Antibody recognition of a charged strand surface on archease

A protein surface rich in charged side chains is already well served by water. An antibody that covers it must replace the hydrogen bonds it displaces, accommodate charges of both signs and find nonpolar surface to bury. The site considered here, on the protein archease, poses this problem with β-strands bearing glutamate, lysine, arginine and leucine, bordered by a helix and a loop.

The target sequence is: MMPAFETFEHGADVGVRGFGNTLEEAFANGAKAMFSVMVDIERVEAKDTFEIECSSYDLETLFVEWLNRLLTLAGTERVVFSEFRVHIKDYNLKALALGERFDPKRHEPSVEVKGATYSMLKVEKKNHQFMAQCVVDV

The starting antibody Fv is: VH: QVQLVQSGAEVKKPGSSVKVSCKASGYTLRGGAIHWVRQAPGQGLEWMGIIEPLIDKAYYNQRFKGRVTITADESTSTAYMELSSLRSEDTAVYYCARRDLELFALDYWGQGTLVTVSS VL: DIVMTQTPLSLSVTPGQPASISCRSSQSLVLSGGHFSLHWYLQKPGQSPQLLIYKASNRFSGVPDRFSGSGSGTDFTLKISRVEAEDVGVYYCMQSLRTPITFGQGTKLEIK

Structure prediction before any mutation:
Amino acid sequence: MMPAFETFEHGADVGVRGFGNTLEEAFANGAKAMFSVMVDIERVEAKDTFEIECSSYDLETLFVEWLNRLLTLAGTERVVFSEFRVHIKDYNLKALALGERFDPKRHEPSVEVKGATYSMLKVEKKNHQFMAQCVVDV
Amino acid sequence: QVQLVQSGAEVKKPGSSVKVSCKASGYTLRGGAIHWVRQAPGQGLEWMGIIEPLIDKAYYNQRFKGRVTITADESTSTAYMELSSLRSEDTAVYYCARRDLELFALDYWGQGTLVTVSS
Amino acid sequence: DIVMTQTPLSLSVTPGQPASISCRSSQSLVLSGGHFSLHWYLQKPGQSPQLLIYKASNRFSGVPDRFSGSGSGTDFTLKISRVEAEDVGVYYCMQSLRTPITFGQGTKLEIK
Repeated sequence: MMPAFETFEHGADVGVRGFGNTLEEAFANGAKAMFSVMVDIERVEAKDTFEIECSSYDLETLFVEWLNRLLTLAGTERVVFSEFRVHIKDYNLKALALGERFDPKRHEPSVEVKGATYSMLKVEKKNHQFMAQCVVDV
Repeated sequence: QVQLVQSGAEVKKPGSSVKVSCKASGYTLRGGAIHWVRQAPGQGLEWMGIIEPLIDKAYYNQRFKGRVTITADESTSTAYMELSSLRSEDTAVYYCARRDLELFALDYWGQGTLVTVSS
Repeated sequence: DIVMTQTPLSLSVTPGQPASISCRSSQSLVLSGGHFSLHWYLQKPGQSPQLLIYKASNRFSGVPDRFSGSGSGTDFTLKISRVEAEDVGVYYCMQSLRTPITFGQGTKLEIK
């Protein structure tokens, strides 16, 4: 069974990878992978929702834009996210990010992600499953 | 054509609970979250909570703190809102509404369900 | 919570005259794409609320073009260029940027 998401080593940085039966699920699970690098995502309650939108030139650059917009929103609102509802039409993404105010005692913070990069960037469909990945700077 | 049809009016005693249904047609529940909003007589609109069927999560206004439960049954395309420990202040019209992710707005509303709480 | 404040709370307008309703949020409603997560609703007497304007300035399908929305950041305005008898009801602004979703207090529009 394929996991929903995973991380992988890439030098001093970390790769993030999301899987799904749809493109939207892969993007949502890629975001889960990124937040799992920063906090114990299982301790984050999905009790508040935040709207987000972005667009790009293709699906791969859209994935990077998606992750970076989430990092900006999380920083500005002082929140962490654990669940995502994603809708993609062409290269336009609209989503709800779900989480709560950051609590350093409960969320068990680890490393800060400074940004998503174009390194190891891939969005593909193989065997009826979607995958989205890139390296994030830590 | 998107349509939300709610269950009928109810009269309840204080301390009891009420469960209001909202049947969706013209779209699948996985295609849009159902929100619940109430309106006391002569008052404004108060958001109660949301069910996101795609991720099987419900979120609540803290003002209701454990008294509200929102669920969905995808097989019947029906969302439910249950409010417990009813008080006279809970007398209101209860609306369900769909949130469109393209618009981010509540674009289609049910007809409303009057719940009257009296002894 | 994001507090939404409407002014005025009541309007009495002669048919054919313009009307203007203000909505102010306690925090910016800007989305990452540059739009604003602010919506306007009309609740006609005895009816459910109906969407008029979404994302501050976009008319919903079927809404007459005498309705227009504008604003940015924390300050938004709904305008009716020529009030008709059918425009009677209570107008609400709503933010959906984040939960809890909050509404303004409502503005009751009546015909003089």

All structures and outcomes described here are computed predictions, and none has been tested by experiment. Antibody residues are marked HC for the heavy chain or LC for the light chain, and unmarked residues belong to the target. Numbering runs sequentially along each chain rather than by an antibody convention. Each design is made from, and compared with, the best so far, called the working design.

Following LC Leu97→Phe, the complex shows improved predicted binding. This CDR-L3 residue forms a backbone-to-backbone hydrogen bond with target Glu51. Phenylalanine keeps that bond and also lays its ring against Leu73 and Glu77 on the helix. The added buried surface probably outweighs the loss of a hydrogen bond from the LC Ser32 side chain to Arg69. The mutation enters the working design.

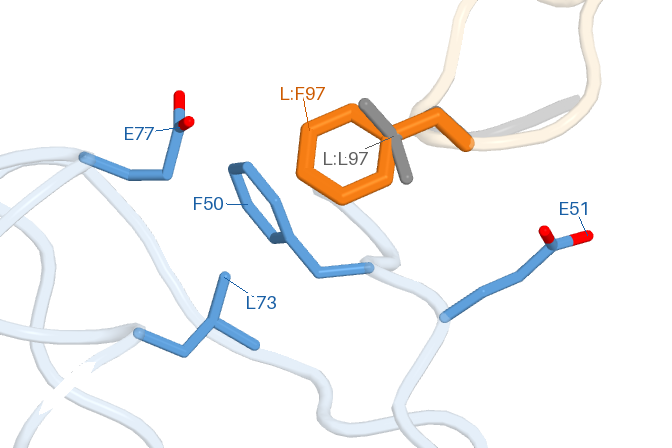
LC Leu97→Phe beside Glu51, Leu73 and Glu77, with the old side chain gray, the new one orange and target residues blue. These views use one predicted model apiece and draw its polar contacts as dashes; the discussion ignores those that don't recur across predictions.

Carrying HC Tyr59→Lys, the antibody is predicted to attach far less firmly. The CDR-H2 tyrosine rests against loop residues Ala46 and Lys47 and strand residues Thr49 and Leu98. With lysine, no reliable binding geometry emerges. A flexible cation is presumably a poor substitute for a broad ring, especially next to Lys47. The tyrosine stays.

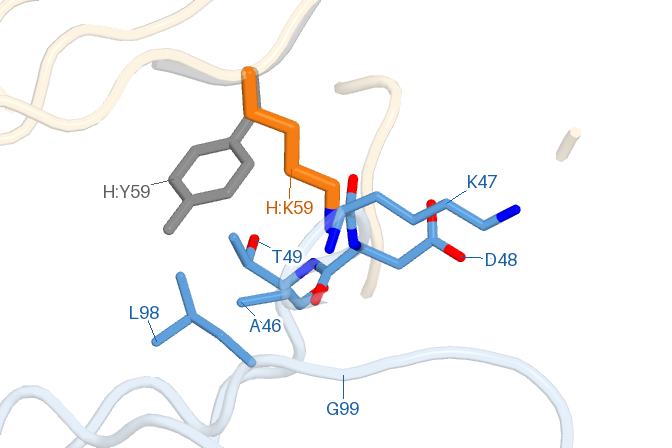
HC Tyr59→Lys with target Ala46, Lys47, Thr49 and Leu98.

HC Leu29→Phe + LC Gly33→Ser is predicted to be roughly binding-neutral. Neither side chain at HC 29, in CDR-H1, keeps steady contact with the target. In CDR-L1, the backbone hydrogen bond between LC Gly33 and Glu53 gives way to a serine hydrogen bond and packing with the same glutamate. Packing is lost elsewhere, between HC Ile55 and Leu98, HC Leu101 and Arg85, and LC His35 and Glu53, so gains and losses may cancel. Neither mutation is kept.

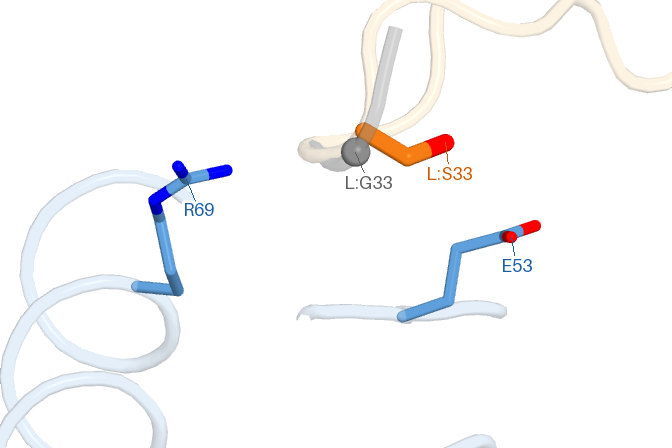
LC Gly33→Ser with target Glu53 and Arg69.

Under LC Ser37→Gly + LC Phe97→Leu, the modelled interface becomes much weaker, and the antibody cannot be placed with confidence. Glycine removes the CDR-L1 hydroxyl that bonds to Glu51, while leucine gives up the ring against the helix. Since this design differs from the starting antibody only at LC 37, the missing hydroxyl or added flexibility there probably contributes. The working design is unchanged.

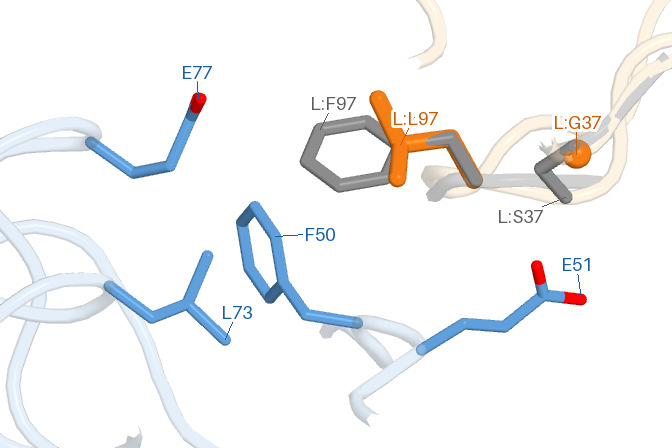
LC Ser37→Gly + LC Phe97→Leu with target Phe50, Glu51, Leu73 and Glu77.

In the first CDR of each chain, HC Gly31→Asp + LC Leu31→Asn strengthens predicted binding. HC Gly31 only grazes Arg85, whereas the aspartate bonds to it through its backbone. LC Leu31 lies against Glu51 and Glu53, and the asparagine hydrogen-bonds to both while still packing against Glu53. HC Phe104 also gains contact with Glu53 and Leu96, and LC Ser32 with Ile52. Better polar pairing or closer packing could explain the gain, which cannot be assigned to either mutation alone. Both are carried forward.

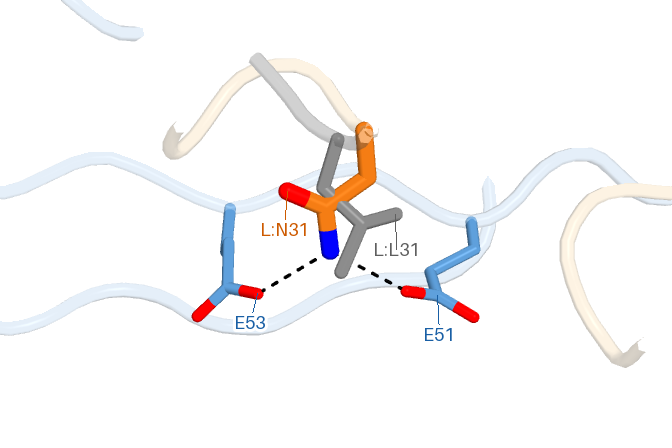
LC Leu31→Asn with target Glu51 and Glu53.

Assuming the antibody acquires HC Leu101→Arg + HC Phe104→His + LC Thr99→Ser, the complex is expected to be far less stable. In the working design's CDR-H3, HC Leu101 covers Arg85, His87 and Leu96, and HC Phe104 covers Glu51, Glu53, Lys94 and Leu96. LC Thr99, in CDR-L3, bonds to the backbone of Thr49 and packs against that residue. The new design has no dependable pose. A positive charge beside Arg85, a more polar ring and a missing methyl group are all possible causes, and none of the mutations is retained.

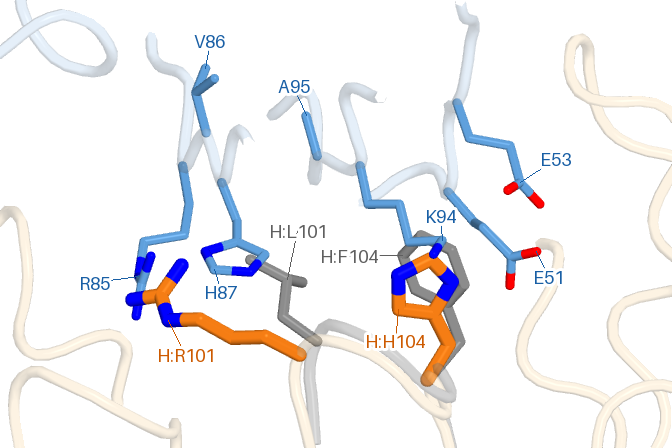
HC Leu101→Arg + HC Phe104→His with target Glu51, Glu53, Arg85, His87 and Lys94.

Following HC Arg30→Pro + HC Phe104→Tyr, the complex shows severely impaired predicted binding, and its geometry is uncertain. HC Arg30, in CDR-H1, bonds to Arg85 through its backbone, which proline may constrain unfavorably. Tyrosine preserves the ring at HC 104 but adds a hydroxyl that needs both room and a partner. Either change could be responsible, and both are dropped.

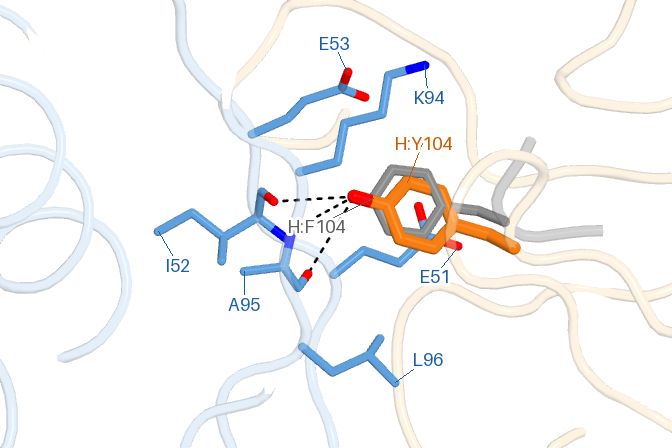
HC Phe104→Tyr with target Glu51, Glu53, Lys94 and Leu96.

Carrying HC Arg99→Trp + LC Ser96→Lys, the antibody is expected to attach much less firmly. The original residues converge on Glu51, the CDR-H3 arginine through a salt bridge and the CDR-L3 serine through a hydrogen bond. Lysine could in principle replace the lost charge, but no convincing complex results. The bulky indole and long lysine may simply not fit around this carboxylate. The working design stands.

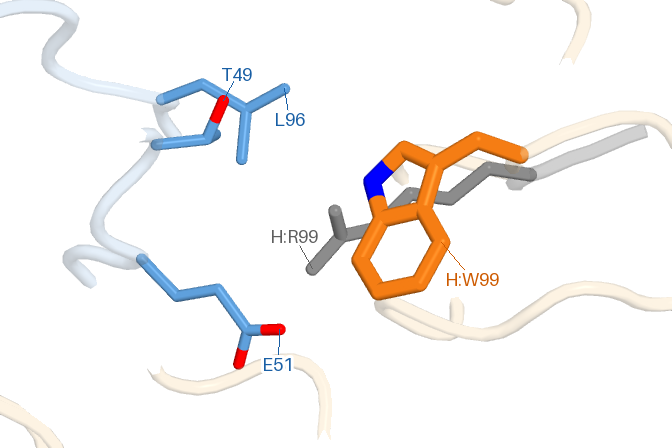
HC Arg99→Trp with target Thr49, Glu51 and Leu96.

HC Phe104→Leu + LC Ser32→Gly + LC Ser96→Thr is a large loss for predicted binding. HC Leu104 still meets Glu51 and Leu96 but no longer reaches Glu53 or Lys94. LC Gly32 gives up the serine's hydrogen bonds to Glu53 and Arg69 and its packing against Ile52 and Arg69, and LC Thr96 does not hold the bond to Glu51. The antibody shifts on the target, shedding some heavy-chain contacts with Arg85 and Leu98. Such widespread disruption cannot be traced to one mutation, and the set is discarded.

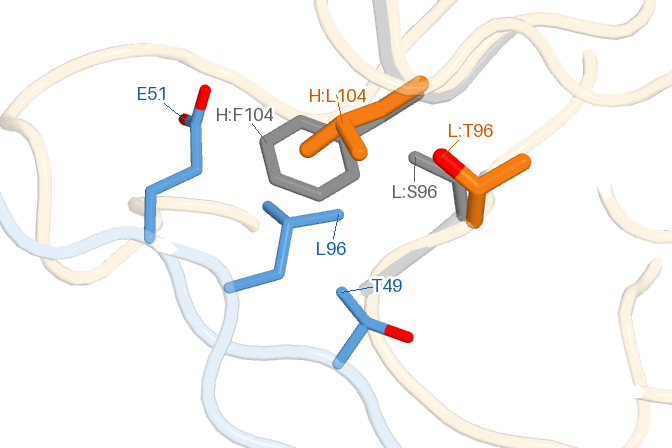
HC Phe104→Leu + LC Ser96→Thr with target Thr49, Glu51 and Leu96.

Under HC Glu52→Asp + LC Asn31→Leu + LC Ser32→Gly, the modelled interface becomes stronger. The shorter acid in CDR-H2 preserves both the salt bridge and the packing with Arg85. LC 31 returns from hydrogen bonding to lying against Glu51 and Glu53, and LC Gly32 merely brushes Glu53 and Arg69. HC Glu102 gains packing against Lys94, but HC Phe104 leaves Leu96, and the backbone bonds from HC Asp31 to Arg85 and LC Gly33 to Glu53 disappear. These contacts do not readily explain the improvement. All three mutations join the working design.

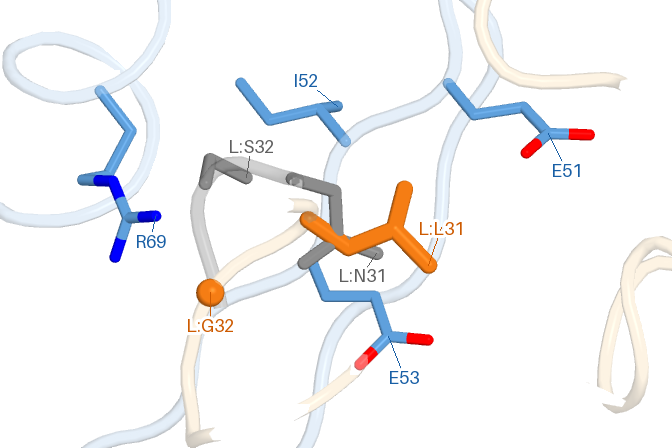
LC Asn31→Leu + LC Ser32→Gly with target Glu51, Ile52, Glu53 and Arg69.

Assuming the antibody acquires HC Phe104→Asn + LC Ser37→Asn, the complex is predicted to be much less stable, with no well-defined arrangement. HC Phe104 now spans Glu51, Glu53, Lys94 and Ala95, an area that a small amide is unlikely to cover. Asparagine at LC 37 can donate a hydrogen bond, but may be too long to meet Glu51 as serine does. Neither is adopted.

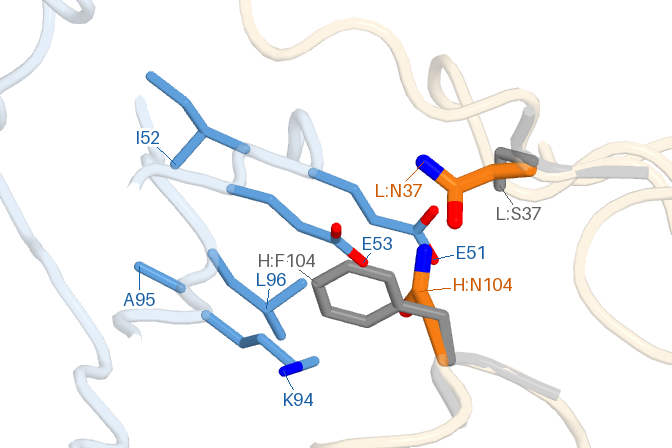
HC Phe104→Asn + LC Ser37→Asn with target Glu51, Glu53, Lys94 and Ala95.

Following LC Ser37→Tyr + LC Ser96→Thr, computed binding is greatly impaired, and the antibody's placement is unreliable. Both serines hydrogen-bond to Glu51, and both replacements retain a hydroxyl. Tyrosine carries it much farther from the backbone, however, and threonine puts a methyl beside it. This suggests that size and donor position matter around Glu51. The serines remain.

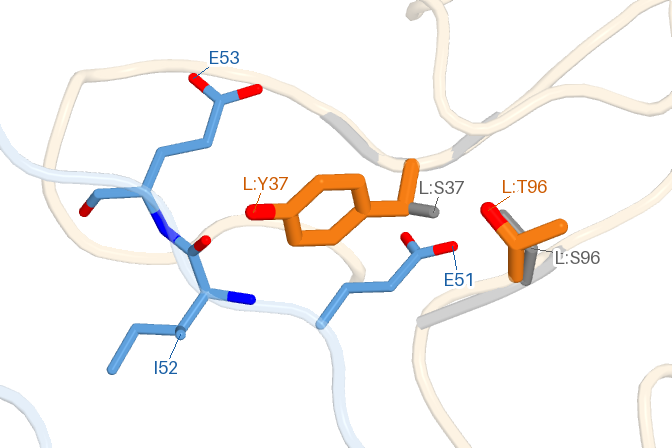
LC Ser37→Tyr + LC Ser96→Thr with target Glu51, Ile52 and Glu53.

Carrying HC Tyr59→Phe + LC Leu31→Pro + LC Gly32→His, the antibody is predicted to attach less firmly. Phenylalanine does much the same work as tyrosine, keeping Lys47 and Leu98 and exchanging Ala46 for Thr49. LC Pro31 loses the leucine's contacts with Glu51 and Glu53, while LC His32 reaches Thr72 and Leu73. HC Arg99 also comes away from Leu96. The lost strand packing may outweigh what histidine adds, although the effects are not separated. The working design is retained.

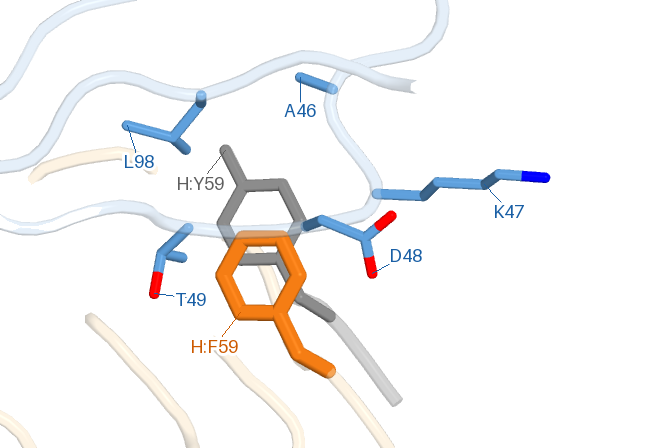
HC Tyr59→Phe with target Ala46, Lys47, Thr49 and Leu98.

HC Asp52→Tyr + LC Phe97→His is a major loss for computed binding and yields no trustworthy pose. Tyrosine replaces the acid that pairs with Arg85 by a large neutral ring. Histidine offers Leu73 and Glu77 a smaller, more polar face than phenylalanine does. The design thus plausibly weakens separate parts of the interface at once, and it is set aside.

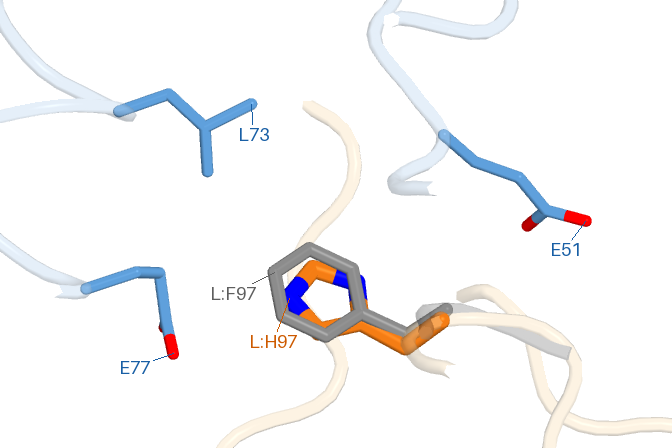
LC Phe97→His with target Glu51, Leu73 and Glu77.

Under HC Phe104→Asn + LC Lys55→His, the predicted interface becomes far weaker. Asparagine packs against and bonds to Glu51 but abandons the ring's other partners. In CDR-L2, histidine trades the lysine's salt bridge with Glu53 for a hydrogen bond to Glu51. HC Glu102 loses its salt bridge and packing with Lys94, gaining a backbone hydrogen bond instead. The new bonds apparently cannot repay these losses, even though LC Lys55 no longer sits near the like-charged Lys94. Neither mutation is kept.

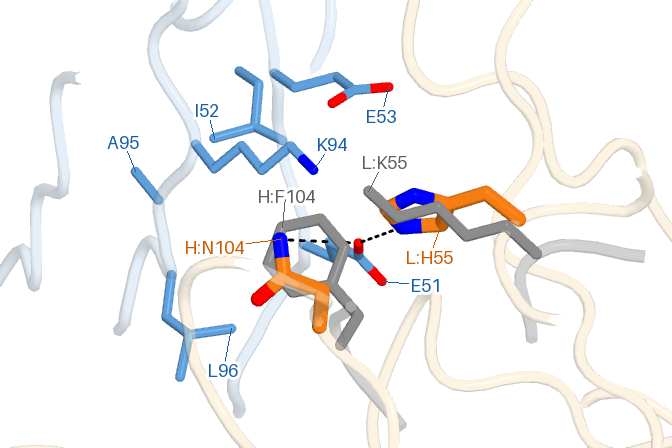
HC Phe104→Asn + LC Lys55→His with target Glu51, Glu53 and Lys94.

Assuming the antibody acquires LC His35→Lys + LC Thr99→Tyr, the complex is expected to be far less stable, and its structure is left in doubt. LC His35, in CDR-L1, bonds to and lies against Glu53. Lysine has a suitable charge for that partner but a different shape. Tyrosine at LC 99 may be too bulky for the close backbone pairing with Thr49. The working design does not change.

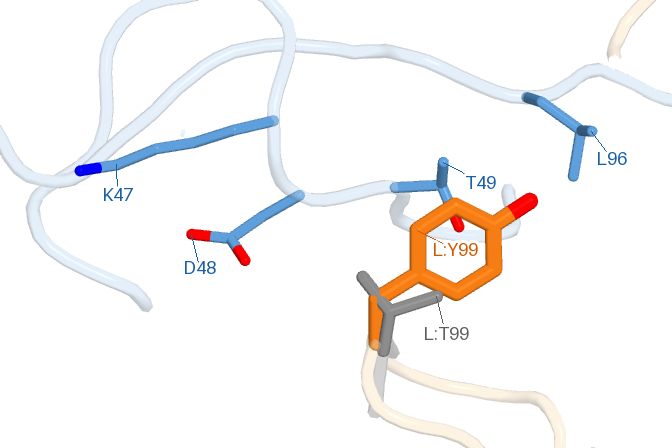
LC Thr99→Tyr with target Lys47, Asp48, Thr49 and Leu96.

In CDR-H1 and CDR-H2, HC Ala33→Thr + HC Ile55→Leu strengthens predicted binding. The alanine has no persistent target contact, and threonine only skims Arg85 and Leu96. The isoleucine's packing against Leu98 gives way to glancing leucine contacts with Glu83, Phe84, Arg85 and Leu98. A subtly better fit is possible, but contacts this light do not establish the cause. Both mutations are kept.

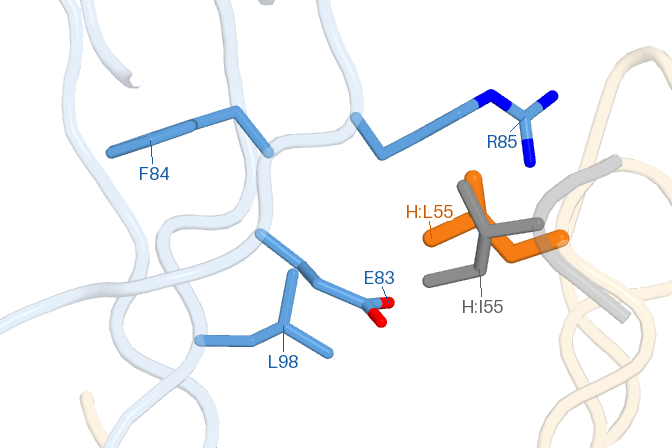
HC Ile55→Leu with target Glu83, Phe84, Arg85 and Leu98.

This design is the best of the series, with a confidently modelled interface and far better predicted binding than the starting antibody. Its net changes are HC Gly31→Asp + HC Ala33→Thr + HC Glu52→Asp + HC Ile55→Leu + LC Ser32→Gly + LC Leu97→Phe.

Its sequence is: VH: QVQLVQSGAEVKKPGSSVKVSCKASGYTLRDGTIHWVRQAPGQGLEWMGIIDPLLDKAYYNQRFKGRVTITADESTSTAYMELSSLRSEDTAVYYCARRDLELFALDYWGQGTLVTVSS VL: DIVMTQTPLSLSVTPGQPASISCRSSQSLVLGGGHFSLHWYLQKPGQSPQLLIYKASNRFSGVPDRFSGSGSGTDFTLKISRVEAEDVGVYYCMQSFRTPITFGQGTKLEIK

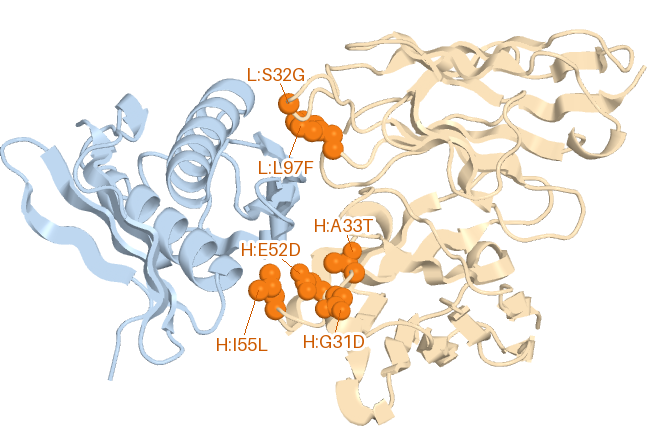
The whole final complex, with the target pale blue, the antibody pale orange and side chains that differ from the start as orange spheres.

The predictions favor a binder that meets this target's charges with closely fitted partners. Glu51 takes a salt bridge from HC Arg99 and hydrogen bonds from the small hydroxyls of LC Ser37 and LC Ser96, while Glu53 takes LC His35 and LC Lys55. Acids at HC 52 and HC 102 answer Arg85 and Lys94, and HC Lys57 and LC Arg98 answer Glu83 and Glu77. The CDR-L3 backbone pairs with Thr49 and Glu51.

Around these polar contacts, the predictions favor broad packing surfaces: LC Phe97 against the helix, HC Tyr59 between the loop and Leu98, and HC Phe104 and HC Leu101 across the strands. The preferences at LC 97 and HC 59 rest on single mutations, while most others are inferred from combined changes or contacts alone. LC 31 accommodates leucine or asparagine, and LC 32 serine or glycine, in the combinations kept. The models disfavor lysine at HC 59, and designs that replace HC Phe104, resize the serines around Glu51 or put bulky rings in place of salt-bridge partners.